# Side-chain changes in a nanobody modelled against a FeoC domain protein

The target is an HTH-type (helix-turn-helix) FeoC domain-containing transcriptional regulator from the TACK group of archaea, and the sequence used may be a single domain of it. The site combines strand residues with neighbouring helices rich in glutamate and lysine. All structures here are models of the target–binder complex, and every outcome is predicted from them rather than measured.

Target sequence: MEVTEELKQKVYEYVQKKKKVKSKEIAEALNVQKSLVDKAVSMLVDEGKLSFYYNGASYVVTVEYAKELEKKEEEKP

Starting nanobody (VHH): QVQLQESGGGLVQPGGSLRLSCAASGRTSRNGNMGWFRQAPGKGREFVASIGWRIGRTDYTDSVKGRFTISRDNAKNTMYLQMNNLKPEDTATYYCARGRVFSGSRREESYEHWGQGTQVTVSS

Modelled complex:
């Protein structure tokens, strides 16, 4: 099974809605095999749309949300 | 502000080795990536290698796989590029770069901070 543009869009929109989510939650919510979701996430990370975010565990986030969080860290006194 | 300082460039014969370093100072992101890009005369700047700062995931352009190794020392806030079996086509100005987020590691636009570059010349 190959990752479709439709699947990538559904994955992106779900992450955007949830802000910070593990890939297994995405797979459950979309009723799609985790291996296929992992491929879609990886493609979206390569494209600069999603990111992995570590905070005790590894989460999937949008790049926009991740940038907000990391920009605040760079601005701390 | 994040500041990047490169070192380790120079002149080397074909088949030789160099180790580039990129020390970052200032408040750095915990979830970003660092990368090496290079630019030869008359060409655009191209991706060489990247490493996720916290995650440790690496990526390499095809022409350097098996010859170059990227690594990091998080305690020293420093990234390294070990370049072995150097070839004339590796001649370029090498730039280190750092991005706030781990995403789009091959893309220049994913990196907000850049060093000034260090020259690597491979010539007989």

Numbering is sequential along each chain and follows no antibody scheme. In the starting model, CDR3 reaches from target Val45 and the Leu50–Phe52 strand to the helix bearing Lys67, Glu70, Lys71 and Glu74. CDR1 meets that helix and target Tyr53 and Tyr54, while CDR2 rests against target Phe52 and Tyr54. Every change is made in the binder, and each design is compared with its parent, the best design up to that point.

## Arg100Leu

With Arg100Leu in CDR3, the modelled interface improves. Arginine forms a salt bridge with target Glu74 and lies against Lys71, whereas leucine gives up the bridge and packs on target Lys67, Glu70 and Lys71. These charged residues have nonpolar stems, and covering them may be worth more than an exposed ion pair. This design becomes the parent.

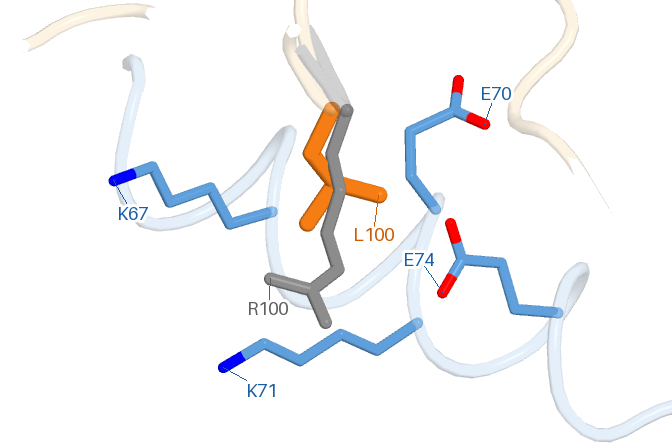
Arg100Leu near target Lys67, Glu70, Lys71 and Glu74, with the old side chain gray, the new one orange and target residues blue. In every panel, a dashed line is a polar contact in that particular model; the discussion ignores those that don't recur across predictions.

## Arg54Leu

Arg54Leu in CDR2 gives a much lower predicted affinity. Both side chains rest on target Tyr54, but neighbouring binder Ile55 loses its contact with target Phe52. Arginine's long, flat, polar end may suit the tyrosine better than a branched hydrocarbon does, although the contacts explain little of so large a drop. Arg54 stays.

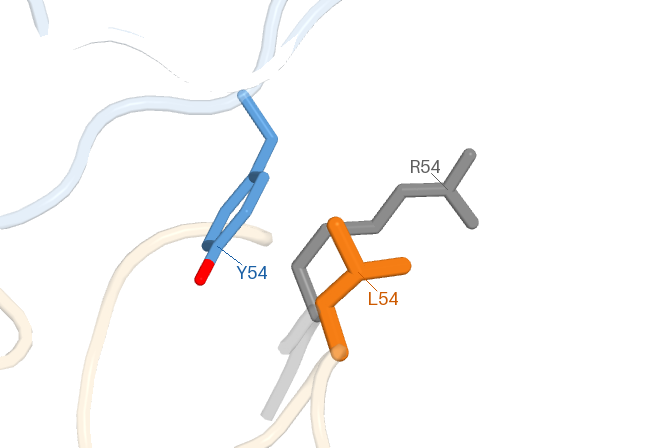
Arg54Leu beside target Tyr54.

## Asn33Leu + Gly52Ala

Asn33Leu + Gly52Ala, in CDR1 and CDR2 respectively, is favored by the calculation. Neither position touches the target steadily before or after, so the effect is probably indirect, perhaps through loop packing. Binder Phe102 gains a backbone-to-backbone hydrogen bond with target Phe52, and binder Arg107 now reaches target Glu47. Meanwhile the binder's Ser29 loses a hydrogen bond to target Glu70, Ile55 leaves target Phe52, and Phe102 leaves target Val45. The changes are carried forward together, their separate effects unknown.

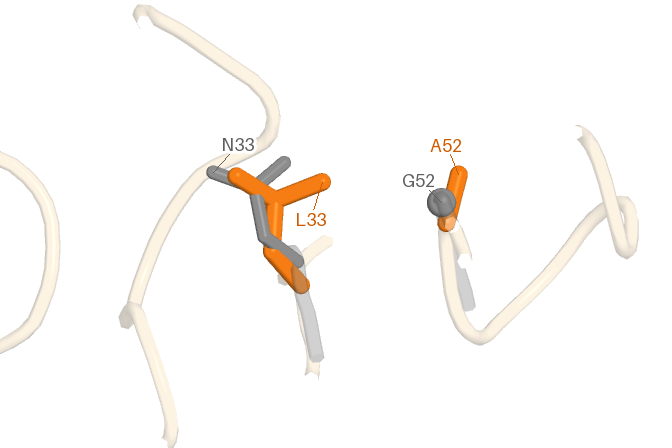
Asn33Leu + Gly52Ala, with no target residue near enough to draw.

## Ser29Ala + Phe102Arg + Arg107Gln

The modelled interaction gets weaker with Ser29Ala + Phe102Arg + Arg107Gln. In CDR1, Ala29 only grazes target Glu70 and lacks serine's backbone hydrogen bond to Glu74. In CDR3, Arg102 keeps the bond to target Ser51 and the packing on Phe52, but loses the backbone bond to Phe52 and the contact with Tyr54. Gln107 merely brushes target Asp46–Gly48, and binder Arg27 and Asn31 also shed contacts. With losses so widespread, no single change can be blamed, and the parent is kept.

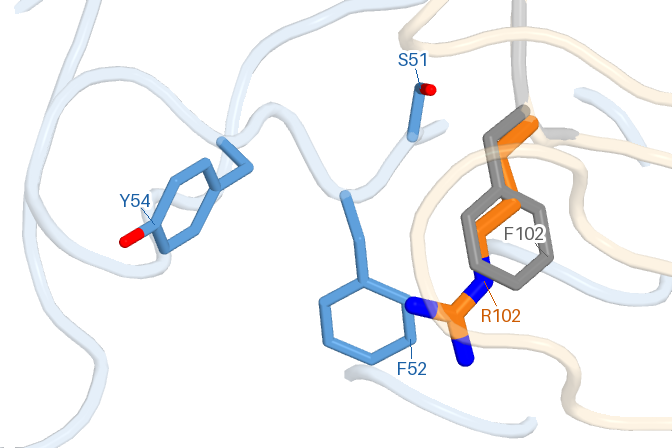
Phe102Arg with target Ser51, Phe52 and Tyr54.

## Leu100Asp + Gly104Tyr

Leu100Asp + Gly104Tyr, both in CDR3, is strongly disfavored, and the model finds no reliable binding arrangement. Aspartate replaces leucine's nonpolar surface with a negative charge near target Glu70. Tyrosine adds a large ring where glycine approaches target Val45 backbone to backbone. Repulsion, crowding or both could be responsible, and neither change is retained.

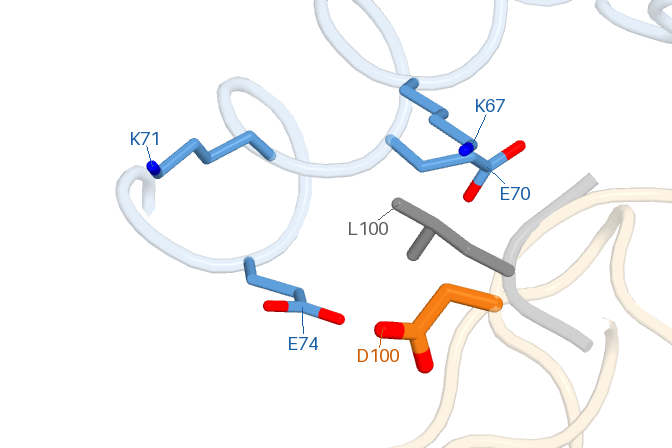
Leu100Asp with target Lys67, Glu70, Lys71 and Glu74.

## Ala52Gly + Ser103Gly + Arg107Pro

For Ala52Gly + Ser103Gly + Arg107Pro, predicted affinity is far lower, and the binder's placement becomes uncertain. In the parent, CDR3 Ser103 hydrogen-bonds to the backbone of target Val45 and Leu50 and sits against Ser51. Glycine has no hydroxyl to offer there. The design also reverses the earlier change at position 52 and removes the arginine that meets target Glu47, so the cause is unresolved. The parent stands.

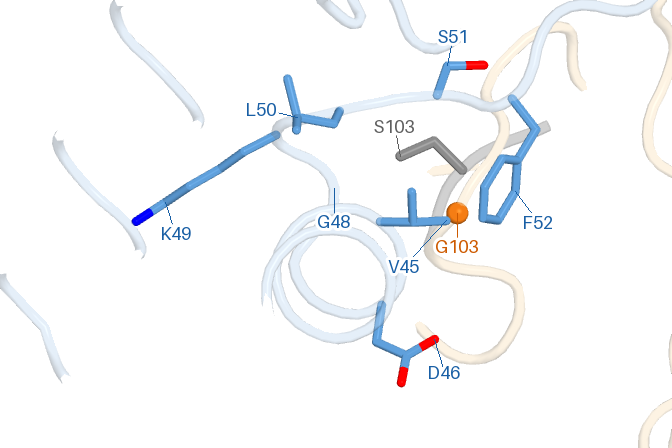
Ser103Gly, overlaid on the parent, with target Val45, Asp46 and Gly48–Phe52.

## Arg107Pro

With Arg107Pro alone, the modelled interface deteriorates sharply. Proline makes no lasting contact where arginine lay against target Glu47. Other CDR3 contacts also go: Leu100 with target Glu70, Ser103 with target Ser51, and the backbone bond from Phe102 to target Phe52. Binder Ser29 regains its hydrogen bond to target Glu70. The spread of losses suggests that proline's rigid backbone distorts the loop, which could account for much of the preceding result. Arg107 is kept.

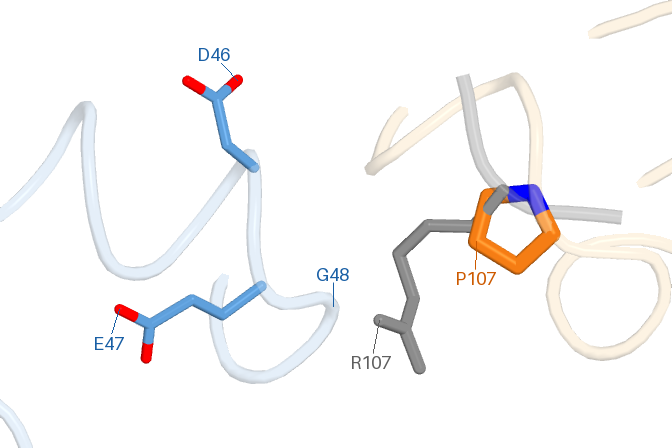
Arg107Pro beside target Asp46, Glu47 and Gly48.

## Phe102Leu + Arg107Gly

Phe102Leu + Arg107Gly makes the modelled interaction much weaker, leaving no dependable complex to inspect. Leucine lacks the flat ring that the parent lays against target Phe52 and Tyr54. Glycine removes the side chain that meets target Glu47 and may loosen CDR3. Either could matter, and both are dropped.

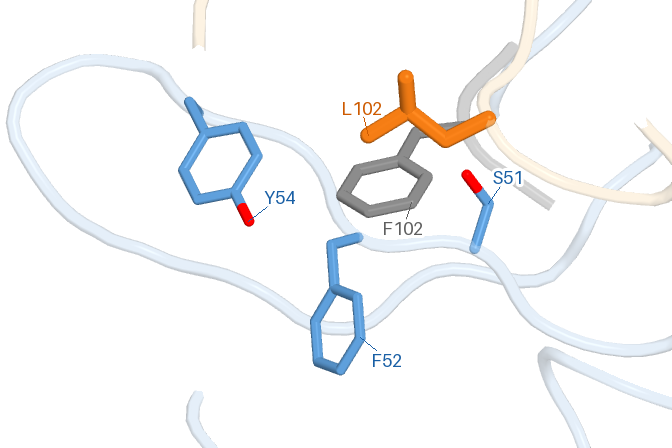
Phe102Leu with target Ser51, Phe52 and Tyr54.

## Phe102Trp

Predicted affinity is essentially unchanged by Phe102Trp. Tryptophan preserves the backbone hydrogen bonds to target Ser51 and Phe52 and still packs on Phe52, though no longer on Tyr54. The position appears to accept a larger aromatic ring without profiting from it, so phenylalanine remains.

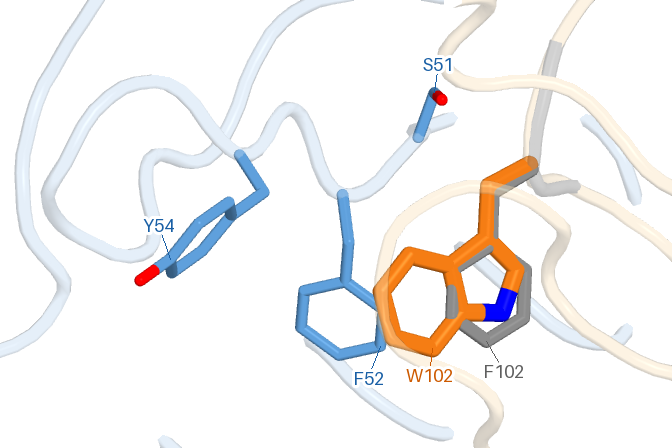
Phe102Trp with target Ser51, Phe52 and Tyr54.

## Trp53Gly + Ser103Tyr + Arg107Asp

The calculation heavily disfavors Trp53Gly + Ser103Tyr + Arg107Asp, and no convincing complex emerges. Binder Trp53 has no steady target contact in the parent, but glycine may make CDR2 more flexible. Tyrosine is probably too long to reproduce serine's hydrogen bonds to target Val45 and Leu50, and Asp107 would bring like charge toward target Glu47. These effects cannot be separated, and the parent is unchanged.

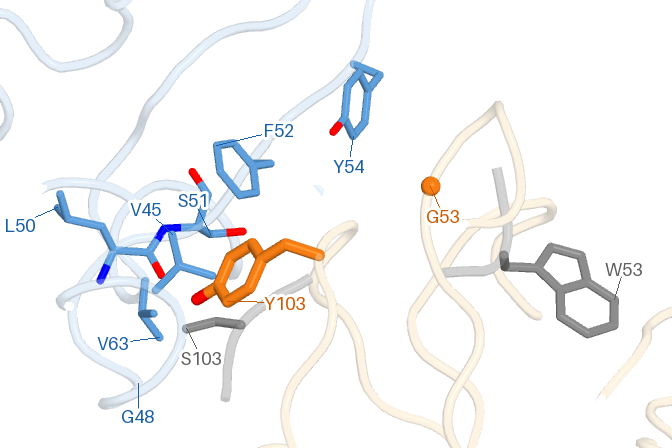
Ser103Tyr and Trp53Gly, overlaid on the parent, with target Val45, Gly48, Leu50–Phe52, Tyr54 and Val63.

## Ile55Asn + Leu100Ser

Ile55Asn + Leu100Ser lowers predicted affinity. In CDR2, asparagine loses isoleucine's contact with target Tyr54. Ser100 only skims target Lys67 and Glu70, where leucine packs on both and on Lys71. Binder Ser29 trades packing on target Glu70 for a hydrogen bond. Both changes replace hydrophobic surface with a polar group, a plausible reason for the decline, and neither is adopted.

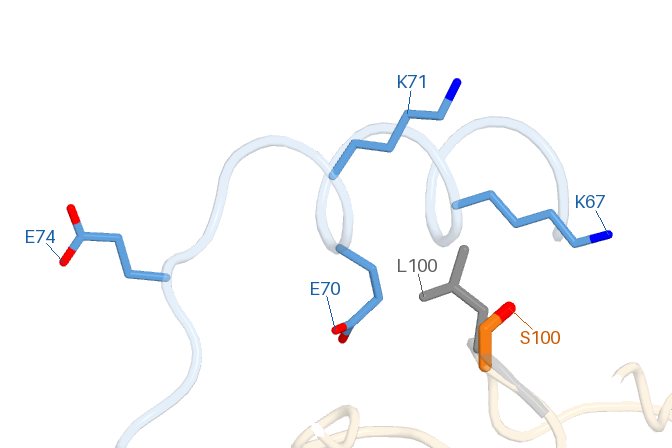
Leu100Ser with target Lys67, Glu70, Lys71 and Glu74.

## Ser29Arg + Leu100Tyr + Glu112Val

With Ser29Arg + Leu100Tyr + Glu112Val, the modelled interaction weakens greatly, and the binder cannot be placed with confidence. All of these positions face the same target helix. Arginine and tyrosine add bulk where serine and leucine already meet target Glu70, while valine cannot form CDR3 Glu112's salt bridge with target Lys67. Crowding is possible but unconfirmed, and the parent is retained.

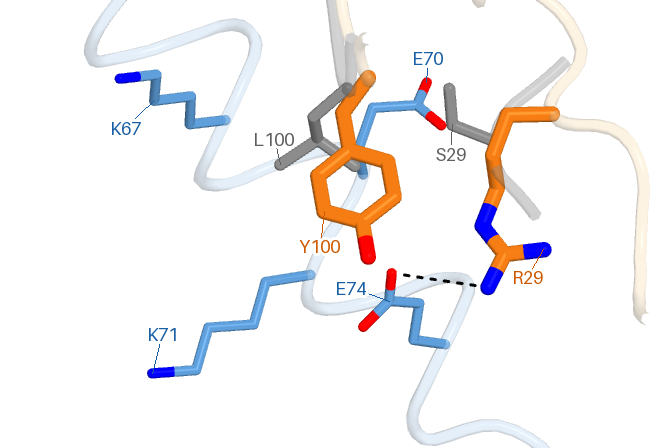
Leu100Tyr and Ser29Arg with target Lys67, Glu70, Lys71 and Glu74.

## Ile55Tyr + Leu100Thr

The modelled interface deteriorates with Ile55Tyr + Leu100Thr. Tyr55 maintains the contact with target Tyr54, but the short Thr100 makes only glancing contact with target Glu70. Binder Arg27 gains a salt bridge to target Glu73 while leaving Lys76, and binder Phe102 loses its backbone bond to target Phe52. Poorer coverage of the helix may contribute, as with serine at position 100, though neither was tested alone. The design is set aside.

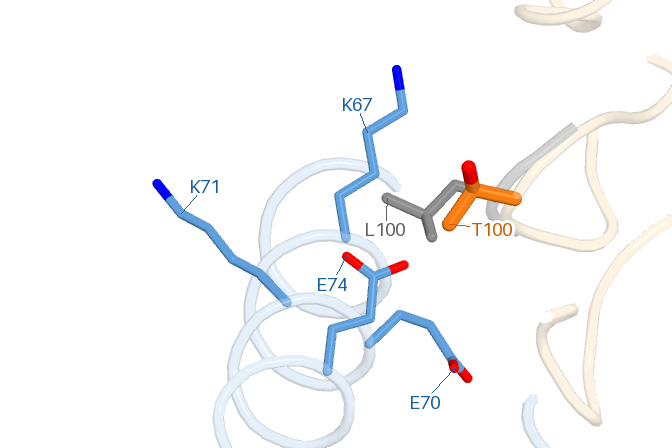
Leu100Thr with target Lys67, Glu70, Lys71 and Glu74.

## Trp53Met + Gly99Ala + Glu112Asp

Predicted affinity is higher with Trp53Met + Gly99Ala + Glu112Asp. Binder positions 53 (CDR2) and 99 (CDR3) have no steady target contact in either form, and the shorter Asp112 loses the salt bridge to target Lys67. Binder Asn31 gains a backbone hydrogen bond to target Glu70, while Arg27 and Ser29 stop packing on target Lys76 and Glu70, respectively. These contacts do not readily explain the gain, which may come from loop shape. The changes pass together into the new parent.

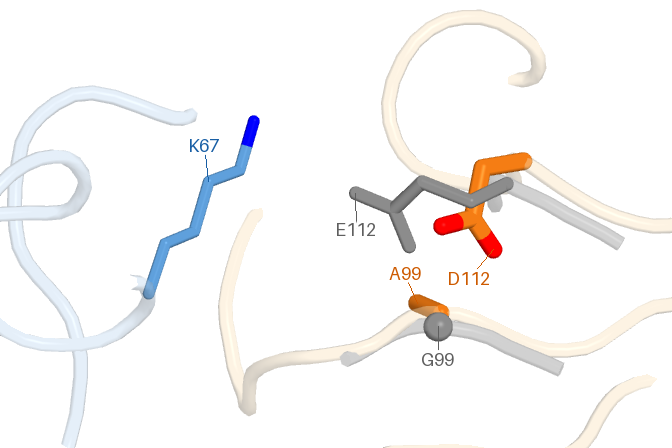
Glu112Asp and Gly99Ala with target Lys67.

## Gly104Ala

Gly104Ala is strongly disfavored by the calculation. The backbone hydrogen bond to target Val45 survives, so the contacts do not account for the result. This part of CDR3 may need a conformation accessible to glycine, or lack room for even a methyl group. Either reading also fits the earlier design containing Tyr104. Glycine stays.

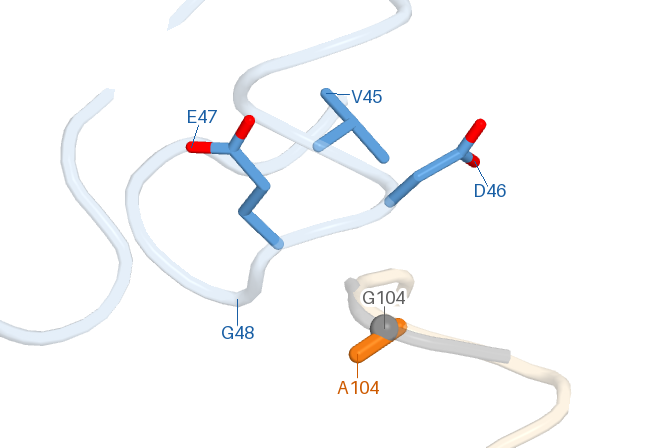
Gly104Ala beside target Val45, Asp46, Glu47 and Gly48.

## Ser103Ile + Arg107Gly

Under Ser103Ile + Arg107Gly, predicted affinity falls steeply and no well-defined complex is obtained. Isoleucine puts a branched hydrocarbon where serine hydrogen-bonds to the backbone of target Val45 and Leu50, and glycine removes the contact with target Glu47. Every replacement of Ser103 comes with a change at Arg107, so serine's own importance remains an inference. The parent is kept.

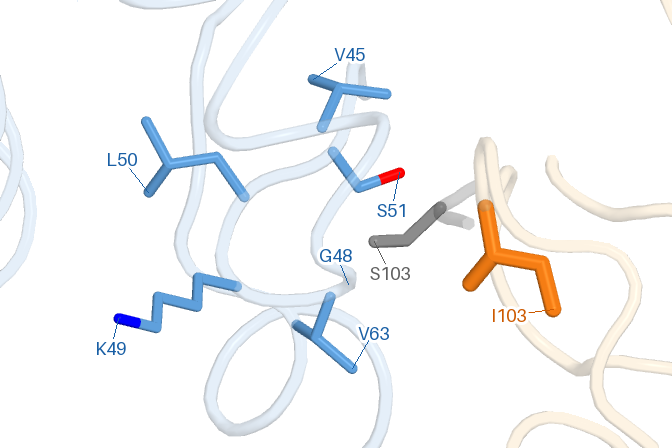
Ser103Ile with target Val45, Gly48–Ser51 and Val63.

## What the target asks of a binder

The best design is Asn33Leu + Gly52Ala + Trp53Met + Gly99Ala + Arg100Leu + Glu112Asp. Its interface is modelled with confidence, and its predicted affinity is far higher than that of the starting nanobody.

Final sequence: QVQLQESGGGLVQPGGSLRLSCAASGRTSRNGLMGWFRQAPGKGREFVASIAMRIGRTDYTDSVKGRFTISRDNAKNTMYLQMNNLKPEDTATYYCARALVFSGSRREESYDHWGQGTQVTVSS

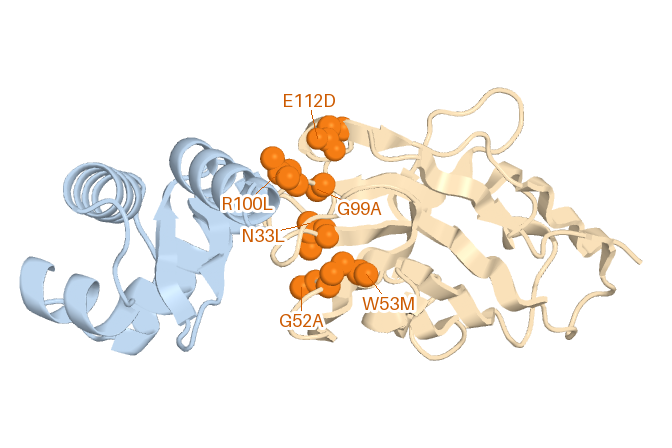
The final complex, with the target pale blue, the binder pale orange and side chains that differ from the start as orange spheres.

The predictions favor an interface centred on CDR3. At binder position 100 they favor leucine, a medium-sized nonpolar side chain, across target Lys67, Glu70 and Lys71, with binder Val101 alongside on target Ala66 and Lys67. Position 102 suits phenylalanine or tryptophan against target Phe52, with its backbone bonded to the strand. A small hydrogen-bonding serine at 103 and glycine at 104 fit beside target Val45, and arginine at 107 meets target Glu47.

Around this core, the favored design keeps binder Arg54 and Ile55 on target Tyr54, and polar CDR1 residues (Arg27, Ser29, Arg30 and Asn31) along target Glu70, Glu73 and Glu74. The salt bridges from binder positions 100 and 112 appear dispensable, and changes at positions without target contact can accompany predicted gains.

The clearest things to avoid, each strongly disfavored on its own, are leucine at binder position 54, alanine at 104 and proline at 107. Small polar residues or tyrosine at 100, nonaromatic residues at 102 and replacements of Ser103 also fare poorly in the calculation, but that evidence comes only from combined changes.